# Side-chain preferences of a minibinder against an alphaproteobacterial amidase

A loop tryptophan, with several binder side chains gathered around it, was the landmark of the modelled site on N-acetylmuramoyl-L-alanine amidase from Alphaproteobacteria. The binder was an 86-residue miniprotein. All structures and all changes in binding were computed, and none was checked by experiment.

Target sequence: MKFDSKGRLDNANWAPSPNFYPGANAREIIVMHYTAGYTAGSAINTFAVKGSKASAHFVVEVDGAITQMVSTNDRAWHAGGGYYQSRSQVNNFSIGIEIVNPGYHFSDGAGGYLNWARKPVKASQLKPFPGMTQAHDPWAGSAKLFWPNYPEAQLVAVEALTRALLKAYPTIRDVVGHRDVDGVRKLKVDPGPAFPLRRFRLLTDERSDETPPAPVMRVAVEDGGLNVRGGPGTAFAVMDWSPLRNGEDVEVLERLGDWYRIQRWFSGVAKRGWVFARYLEPPG

Starting binder sequence: MDRFKIDMMELLFRIQDIAEYIENNLDIDKEENIKLLEYALEYIDESREELYEYKLLSDEDKEEVYDKADEVEELVKKVLKLLRSS

The predicted pose of the binder on its target:
Amino acid sequence: MKFDSKGRLDNANWAPSPNFYPGANAREIIVMHYTAGYTAGSAINTFAVKGSKASAHFVVEVDGAITQMVSTNDRAWHAGGGYYQSRSQVNNFSIGIEIVNPGYHFSDGAGGYLNWARKPVKASQLKPFPGMTQAHDPWAGSAKLFWPNYPEAQLVAVEALTRALLKAYPTIRDVVGHRDVDGVRKLKVDPGPAFPLRRFRLLTDERSDETPPAPVMRVAVEDGGLNVRGGPGTAFAVMDWSPLRNGEDVEVLERLGDWYRIQRWFSGVAKRGWVFARYLEPPG
Amino acid sequence: MDRFKIDMMELLFRIQDIAEYIENNLDIDKEENIKLLEYALEYIDESREELYEYKLLSDEDKEEVYDKADEVEELVKKVLKLLRSS
């Protein structure tokens, strides 16, 4: 499973969507969605129609069949106005994967279910999904909901696709759910608590030895230490792992004004914070 | 069903669930819940604007979404009034 220079997956079903902005996808994260439907047809058909104002790069069916709809070089319209780590316009730097799953259900009180729209569901519609995860709505709700589990054939296909993306695009550094990038709105819940997101997020760790290193800078202070803060300014609280000492190295992730966002590793755990840029210098 | 309609209806039912939960728990996280419901109203308004411009739904489908949006907006405003006066 490989991507060509046109951002197309080899030997995959191609069903082109007209709903994208051409080019300039920075490909920094993968966003997992569910379709809120029982079959792929409703998602694929809508994404293929001009003016529907929605698309994804991939749709993955319950049996693991993969349909690509937007080139990975292009910006699909899948995440709305979401945020990732204070960055807006998630569509500009992400790959969207729509996974066929009907989303949360309610008990009907008689051994059956109502879907998210409060409509009765036939048992035959749920057959592809191996049981339910019962979990709270993470945003609101007094009762646990019923979330159809993803069949293993589907999860294997999503994993193979994710691995191919990570191999082709070293710039991808994270895998998240749509819920995770919905910002302060907290209205989107996909891919839901039945999706094993950690299984996919851990794939980025397996690749980390092949990722180009972030620029390294060295702490240069005359005495005391360099404060590490939760944000770019002296008004932000100092982190509990602060301060840094003279001569210590940090990875630089970004700059905002006079402040660098930095990363340092502690026994395999990355810790991040903000430091005043004038106290960092090139290592020696 | 058209995915644009699915996205809007699912969102409206989500907001309804949130508002109903808050209505039954007015003393819990009051200030945070006020902000959440105020944001929900803004999102409903934005969704109406998007629906108005969307050309691929029948008038009947659009009316269904507008009717649900009106119902949910009324509920959110009711719960906001309860929160602000409690």

In the starting model, binder helix 1 laid Ile6, Met9, Glu10 and Phe13 against that tryptophan, Trp116. Helix 2 met target Arg185 and Leu187, and a binder loop rested on target Val49, Gly51 and Ser52. Each trial applied an edit to the reference, meaning the best design up to that point, and was judged against it.

## The N-terminal end of helix 1

In trial 1, R3F was predicted to boost binding. Binder Arg3 had lain against target Thr35, Thr46 and Phe47 and formed a salt bridge with Glu98. Phe3 kept those neighbours and the backbone hydrogen bond to Thr46, exchanged the salt bridge for packing against Glu98, and also reached Ala43. A pocket lined with methyl groups and a phenyl ring probably suited an uncharged side chain better than arginine, whose charge is costly to bury. This design became the reference.

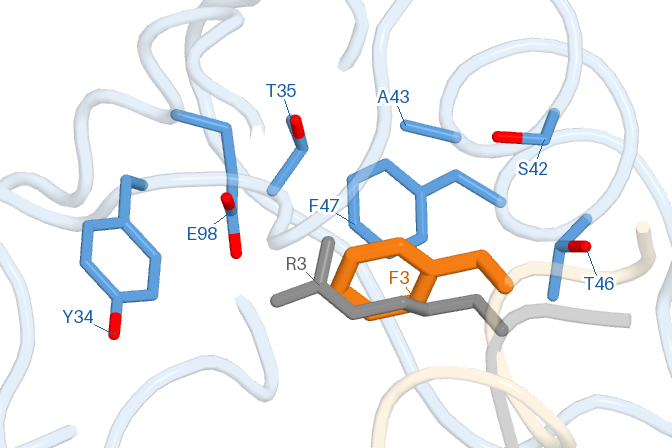
R3F beside target Thr35, Ala43, Thr46, Phe47 and Glu98, with the old side chain in gray, the new one in orange and target residues in blue. Dashes in these pictures mark polar contacts in a single prediction; the description keeps to bonds found in a majority of the models.

The D7K variant of trial 2 was expected to be a stronger binder. Binder Asp7 had paired with target Lys188. Lys7 instead formed a salt bridge with target Asp190 and a hydrogen bond to the backbone of Tyr34, while binder Gln16 came into contact with target Arg118. The target offered charges of both signs here, and the longer lysine may have been favored because its amine could engage a carboxylate and the backbone together. Lys7 was carried forward.

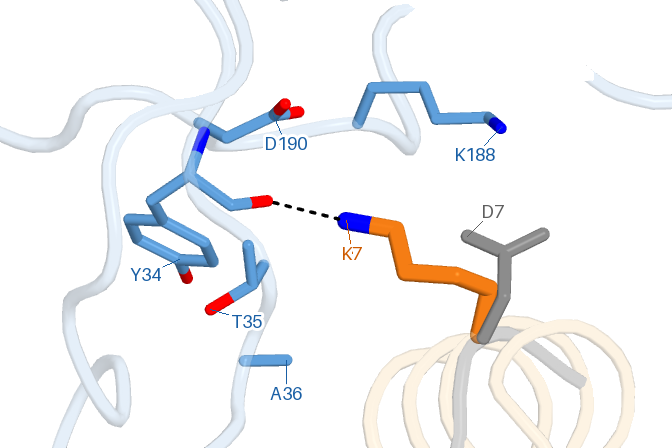
D7K among target Tyr34, Lys188 and Asp190.

Trial 3 introduced D2K, which was predicted to diminish binding. In the loop just before helix 1, both the old aspartate and the new lysine only grazed target Thr46, so the contacts did not explain the result. One possibility lay within the binder, since negative charge tends to stabilize the N-terminal end of a helix and positive charge does the opposite. Asp2 was retained.

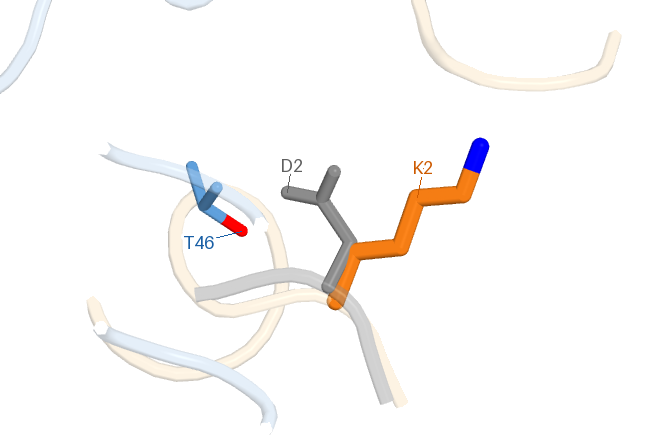
D2K near target Thr46.

## The middle and far end of helix 1

With E10L, trial 4 gave a design expected to be a weaker binder. Binder Glu10 had hydrogen-bonded to target Tyr34 and fitted against Tyr34, Ala36 and Trp116, whereas Leu10 touched Tyr104 and Trp116. Nearby, binder Lys7 switched its salt bridge from target Asp190 to Glu98, and binder Phe3 reached target Ser42. Binder Arg14 lost its hydrogen bond to the backbone of target Leu187, and binder Gln16 left target Arg118. A nonpolar side chain apparently could not replace the carboxylate's bond to Tyr34, although these wider shifts may also have contributed. The reference kept Glu10.

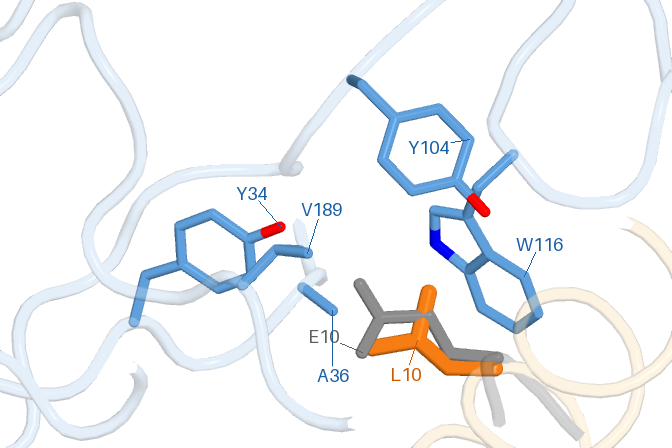
E10L with target Tyr34, Ala36, Tyr104 and Trp116.

R14Y, in trial 5, was predicted to boost binding. Binder Arg14 had formed a salt bridge with target Asp137, leaned on Trp139 and Val189, and hydrogen-bonded to the Leu187 backbone. Tyr14 nestled among target Tyr104, Asp137, Trp139, Leu187 and Val189, with a hydrogen bond to Asp137 and a backbone hydrogen bond to Tyr104. On helix 2, binder Leu36 gained contact with target Leu187, and binder Tyr43 hydrogen-bonded to target Arg185 and touched Lys188. The ring probably filled this largely nonpolar hollow better than a flexible, charged chain. The edit entered the reference.

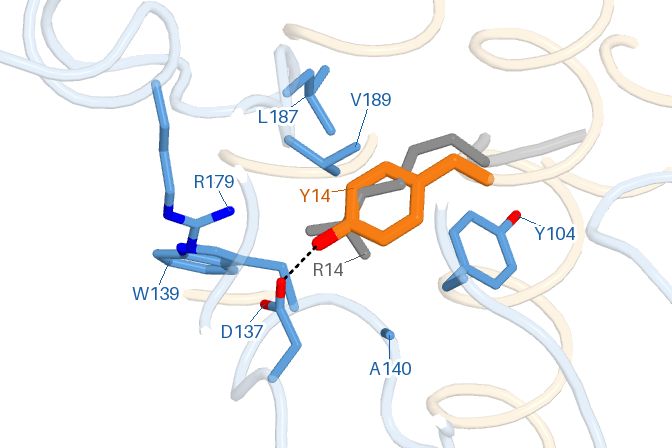
R14Y surrounded by target Tyr104, Asp137, Trp139, Leu187 and Val189.

Trial 6 made the edit D17H, and the result was expected to be a stronger binder. Binder Asp17 had hydrogen-bonded to target Tyr104, touched Phe106 and paired with Arg118. His17 gave up both polar interactions and sat against Phe106 and Leu145. Binder Tyr14 also reached Leu145, while binder Glu10 gained packing and a backbone hydrogen bond with target Tyr104 and ceased packing against Tyr34. Covering the hydrophobic Phe106 and Leu145 with a ring seemed to be worth more than the salt bridge. The reference now carried R3F/D7K/R14Y/D17H.

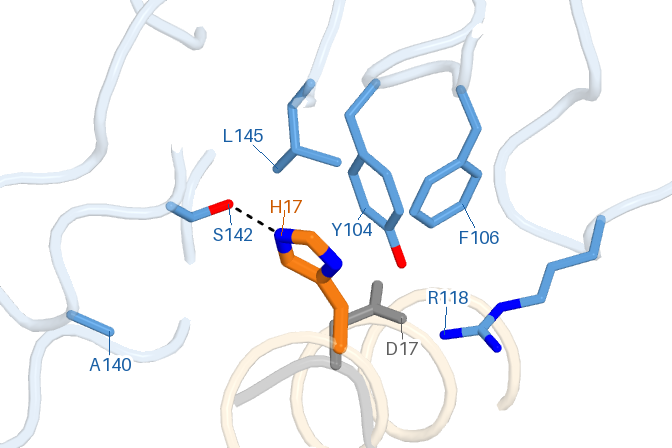
D17H alongside target Tyr104, Phe106, Arg118 and Leu145.

In trial 7, H17Y left predicted binding about the same. Tyr17 preserved the histidine's contacts with target Phe106 and Leu145 and extended to Ala140 and Ala143, while binder Tyr14 traded target Leu145 for Asp137. Either ring appeared sufficient to cover the patch, and the extra reach brought no clear benefit. His17 stayed.

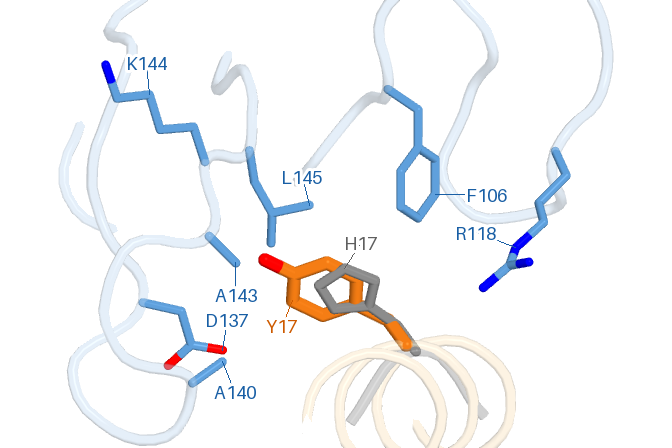
H17Y with target Phe106, Ala140, Ala143 and Leu145.

The Q16Y design of trial 8 was expected to bind about as well as the reference. Binder Gln16 had rested on target Arg118, which Tyr16 only brushed. Binder Tyr14 also lost contact with target Leu187, and binder Tyr43 lost its hydrogen bond to target Arg185. Position 16 probably lay too near the rim for a larger ring to find useful surface, and the edit was not adopted.

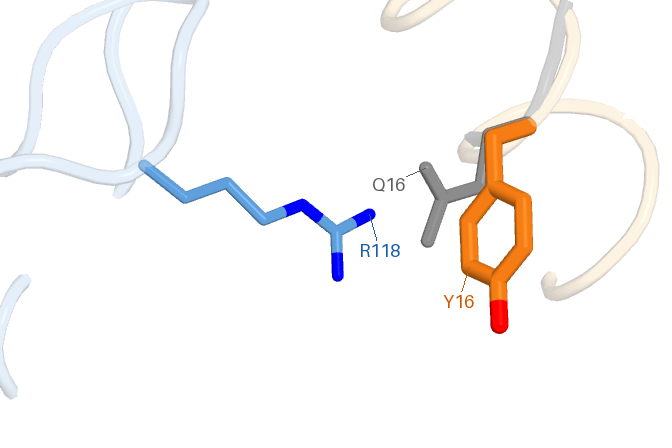
Q16Y next to target Arg118.

Y21Q made no appreciable difference to predicted binding in trial 9. Binder Tyr21 had covered target Ala140 and Gly141, whereas Gln21 met Ser142 and hydrogen-bonded to the backbone of Ala143. This run of small target residues seemed to accept a flat ring or a polar amide about equally. Tyr21 remained in the reference.

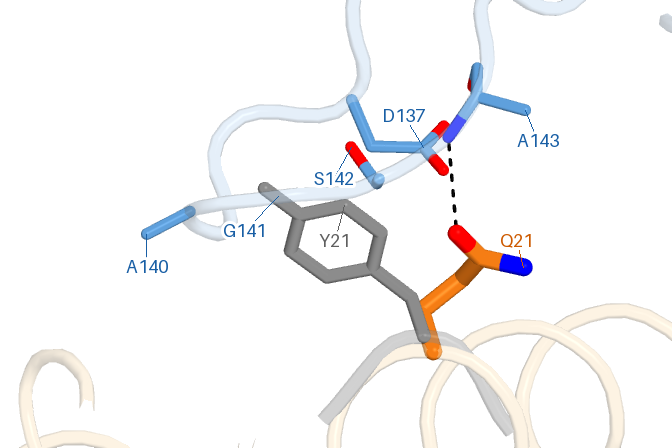
Y21Q beside target Ala140, Gly141, Ser142 and Ala143.

## The binder loop and helix 2

Trial 10 tested L56W, which was predicted to leave binding essentially unchanged. From the binder loop, Leu56 had touched target Val49, Gly51 and Ser52. Trp56 lay over Val49, Lys50 and Gly51 and hydrogen-bonded to the Lys50 backbone, while binder Tyr14 shifted from target Leu145 to Asp137. The indole may simply have exchanged one set of surface contacts for another of similar value. Leu56 was kept.

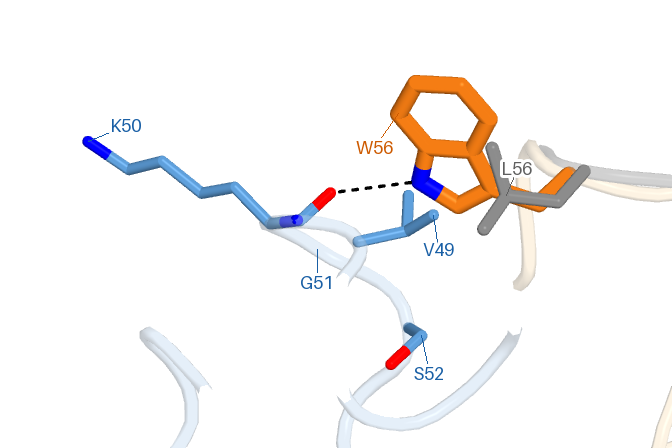
L56W with target Val49, Lys50, Gly51 and Ser52.

For Y43D in trial 11, the expectation was a binder of similar strength. Binder Tyr43, on helix 2, had hydrogen-bonded to target Asp182 and Arg185 and packed against both, as well as Leu187 and Lys188. Asp43 still touched Arg185 and Leu187 and formed a salt bridge with Arg185, but it brought negative charge close to Asp182. Binder Tyr14 again moved from target Leu145 to Asp137, and binder Tyr21 reached target Ser142. The new attraction plausibly offset the repulsion and the lost packing. The reference retained Tyr43.

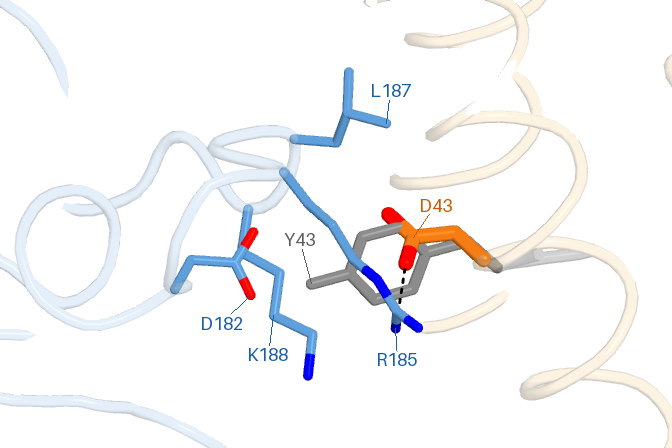
Y43D among target Asp182, Arg185, Leu187 and Lys188.

## The target loops around Ala140 and Leu187

In trial 12, Y21I was predicted neither to boost nor to diminish binding. Ile21 kept the tyrosine's contact with target Ala140 and met Ala143 in place of Gly141. With aromatic, polar and branched side chains all faring alike, binder position 21 appeared permissive. The edit was set aside.

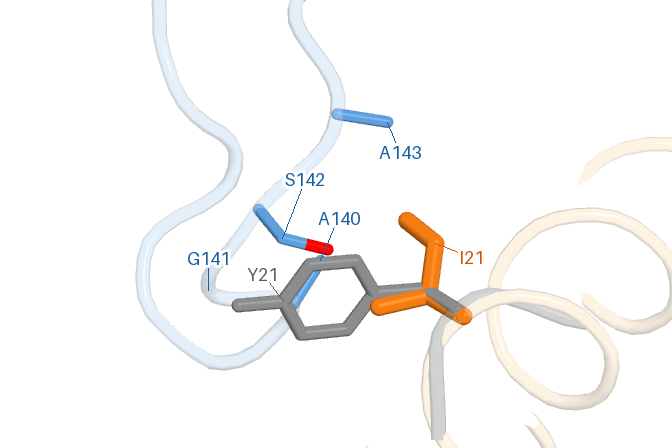
Y21I near target Ala140, Gly141, Ser142 and Ala143.

The L11S variant in trial 13 was expected to be a comparable binder. Binder Leu11, on helix 1, had pressed against target Leu187, while Ser11 scarcely reached Leu187 or Lys188. Binder Tyr14 and Leu36 also left Leu187, but binder Ile15 moved onto it. Tyr14 additionally lost target Leu145, and binder Tyr21 gained target Ser142 and Ala143. These replacement contacts may have compensated for the smaller side chain. Leu11 was retained.

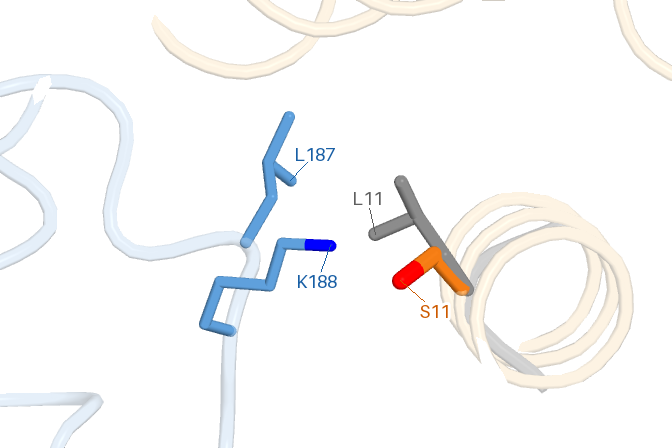
L11S beside target Leu187 and Lys188.

Trial 14, L36K, had little effect on predicted binding. Binder Leu36 had contacted target Leu187 from helix 2. Lys36 instead lay along target Trp139 and hydrogen-bonded to its backbone. Lysine combines a hydrocarbon stem with a polar tip, which probably let it recover on one loop what it surrendered on the other. The reference kept Leu36.

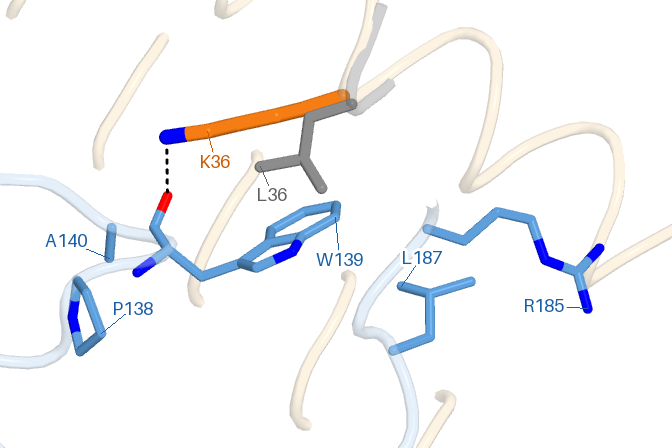
L36K with target Trp139 and Leu187.

## The Phe47 pocket and the Leu187 patch of the target

F3L was predicted to hold binding roughly level in trial 15. Binder Leu3 maintained contact with target Thr35, Ala43, Thr46 and Phe47 and the backbone hydrogen bond to Thr46, but missed Ser42 and Glu98, both of which Phe3 touched in the reference. Binder Met1 gained a backbone hydrogen bond to target Ser42, and binder Ile6 left target Trp116. Binder Lys7 met target Thr35 and paired with Glu98 instead of Asp190. The pocket therefore did not seem to require an aromatic ring. Phe3 stayed in place.

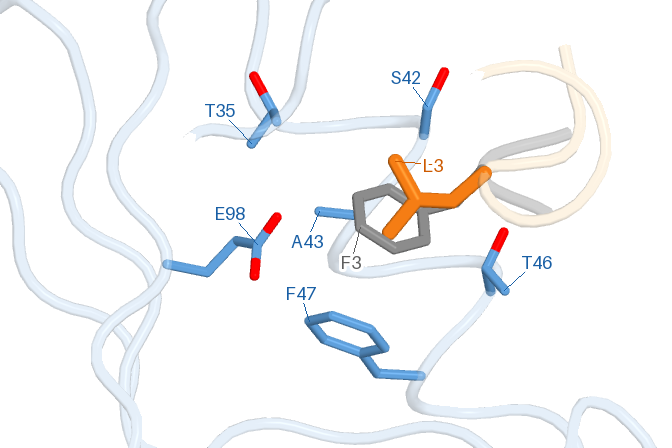
F3L among target Thr35, Ser42, Ala43, Thr46, Phe47 and Glu98.

With A40M, the design in trial 16 was expected to be neither a stronger nor a weaker binder. Binder Ala40, on helix 2, had been almost out of reach of target Leu187. Met40 closed that gap, but binder Tyr14 and Leu36 lost their own contacts with Leu187. Binder Ile6 also left target Trp116, and binder Tyr21 gained target Ser142. The added bulk apparently redistributed the packing around Leu187 without improving it, and Ala40 was kept.

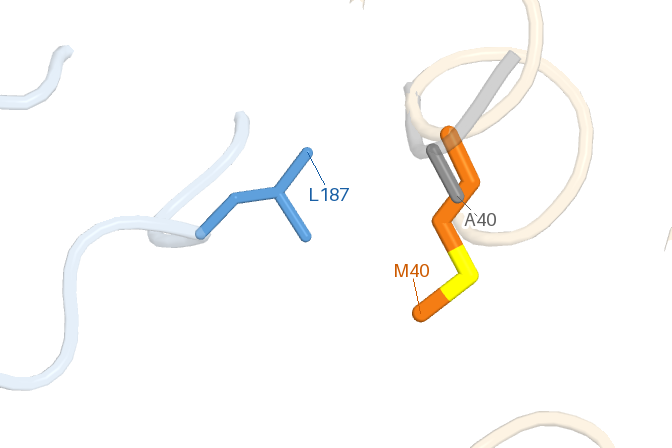
A40M next to target Leu187.

In trial 17, F3H left predicted binding close to that of the reference. Like leucine, binder His3 kept target Thr35, Ala43, Thr46 and Phe47 and the backbone hydrogen bond, while losing Ser42 and Glu98. Binder Tyr21 gained target Ala143, and binder Tyr43 lost its hydrogen bond to target Arg185. Phenylalanine, leucine and the usually neutral histidine all reached Ala43, which arginine had not, suggesting that fit and lack of charge mattered more than strong hydrophobicity. The edit was not carried forward.

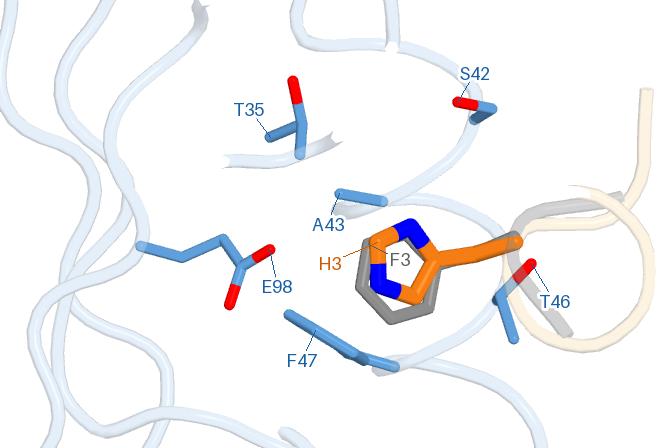
F3H with target Thr35, Ser42, Ala43, Thr46, Phe47 and Glu98.

## The interface as a whole

The best design overall was R3F/D7K/R14Y/D17H, which was expected to be a far stronger binder than the starting design.

Its sequence: MDFFKIKMMELLFYIQHIAEYIENNLDIDKEENIKLLEYALEYIDESREELYEYKLLSDEDKEEVYDKADEVEELVKKVLKLLRSS

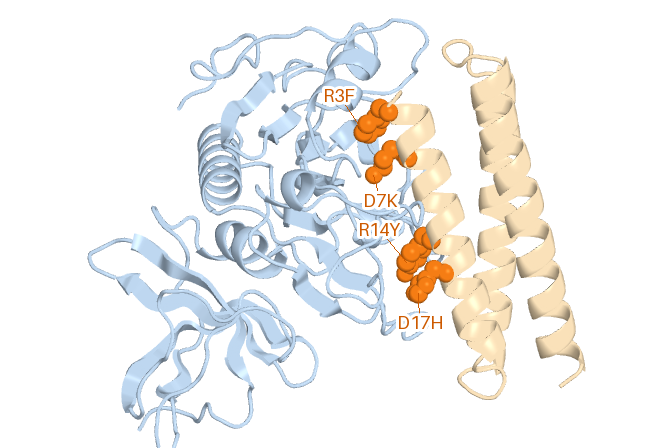
The whole final complex, with the target in pale blue, the binder in pale orange and the side chains changed by R3F/D7K/R14Y/D17H as orange spheres.

The predictions favored an interface carried by binder helix 1. Position 3 called for an uncharged side chain in the pocket at target Ala43 and Phe47, with phenylalanine, leucine and histidine serving alike. Position 7 favored lysine near target Tyr34 and Asp190, and position 10 a glutamate able to hydrogen-bond to Tyr34. Rings were preferred further along: tyrosine at position 14 against target Tyr104 and Val189, and histidine or tyrosine at position 17 over target Phe106 and Leu145. Binder Ile6, Met9 and Phe13 flanked target Trp116, and binder Glu42 and Glu46 paired with target Arg185, but no edit tested these positions.

Binder positions 11, 16, 21, 36, 40, 43 and 56 tolerated the substitutions tried, with no clear predicted gain from added bulk or new hydrogen bonds. The predictions argued against lysine at position 2 and leucine at position 10. They also disfavored arginine at positions 3 and 14 and aspartate at position 17, each of which formed a salt bridge yet ranked below an uncharged side chain that packed against the target.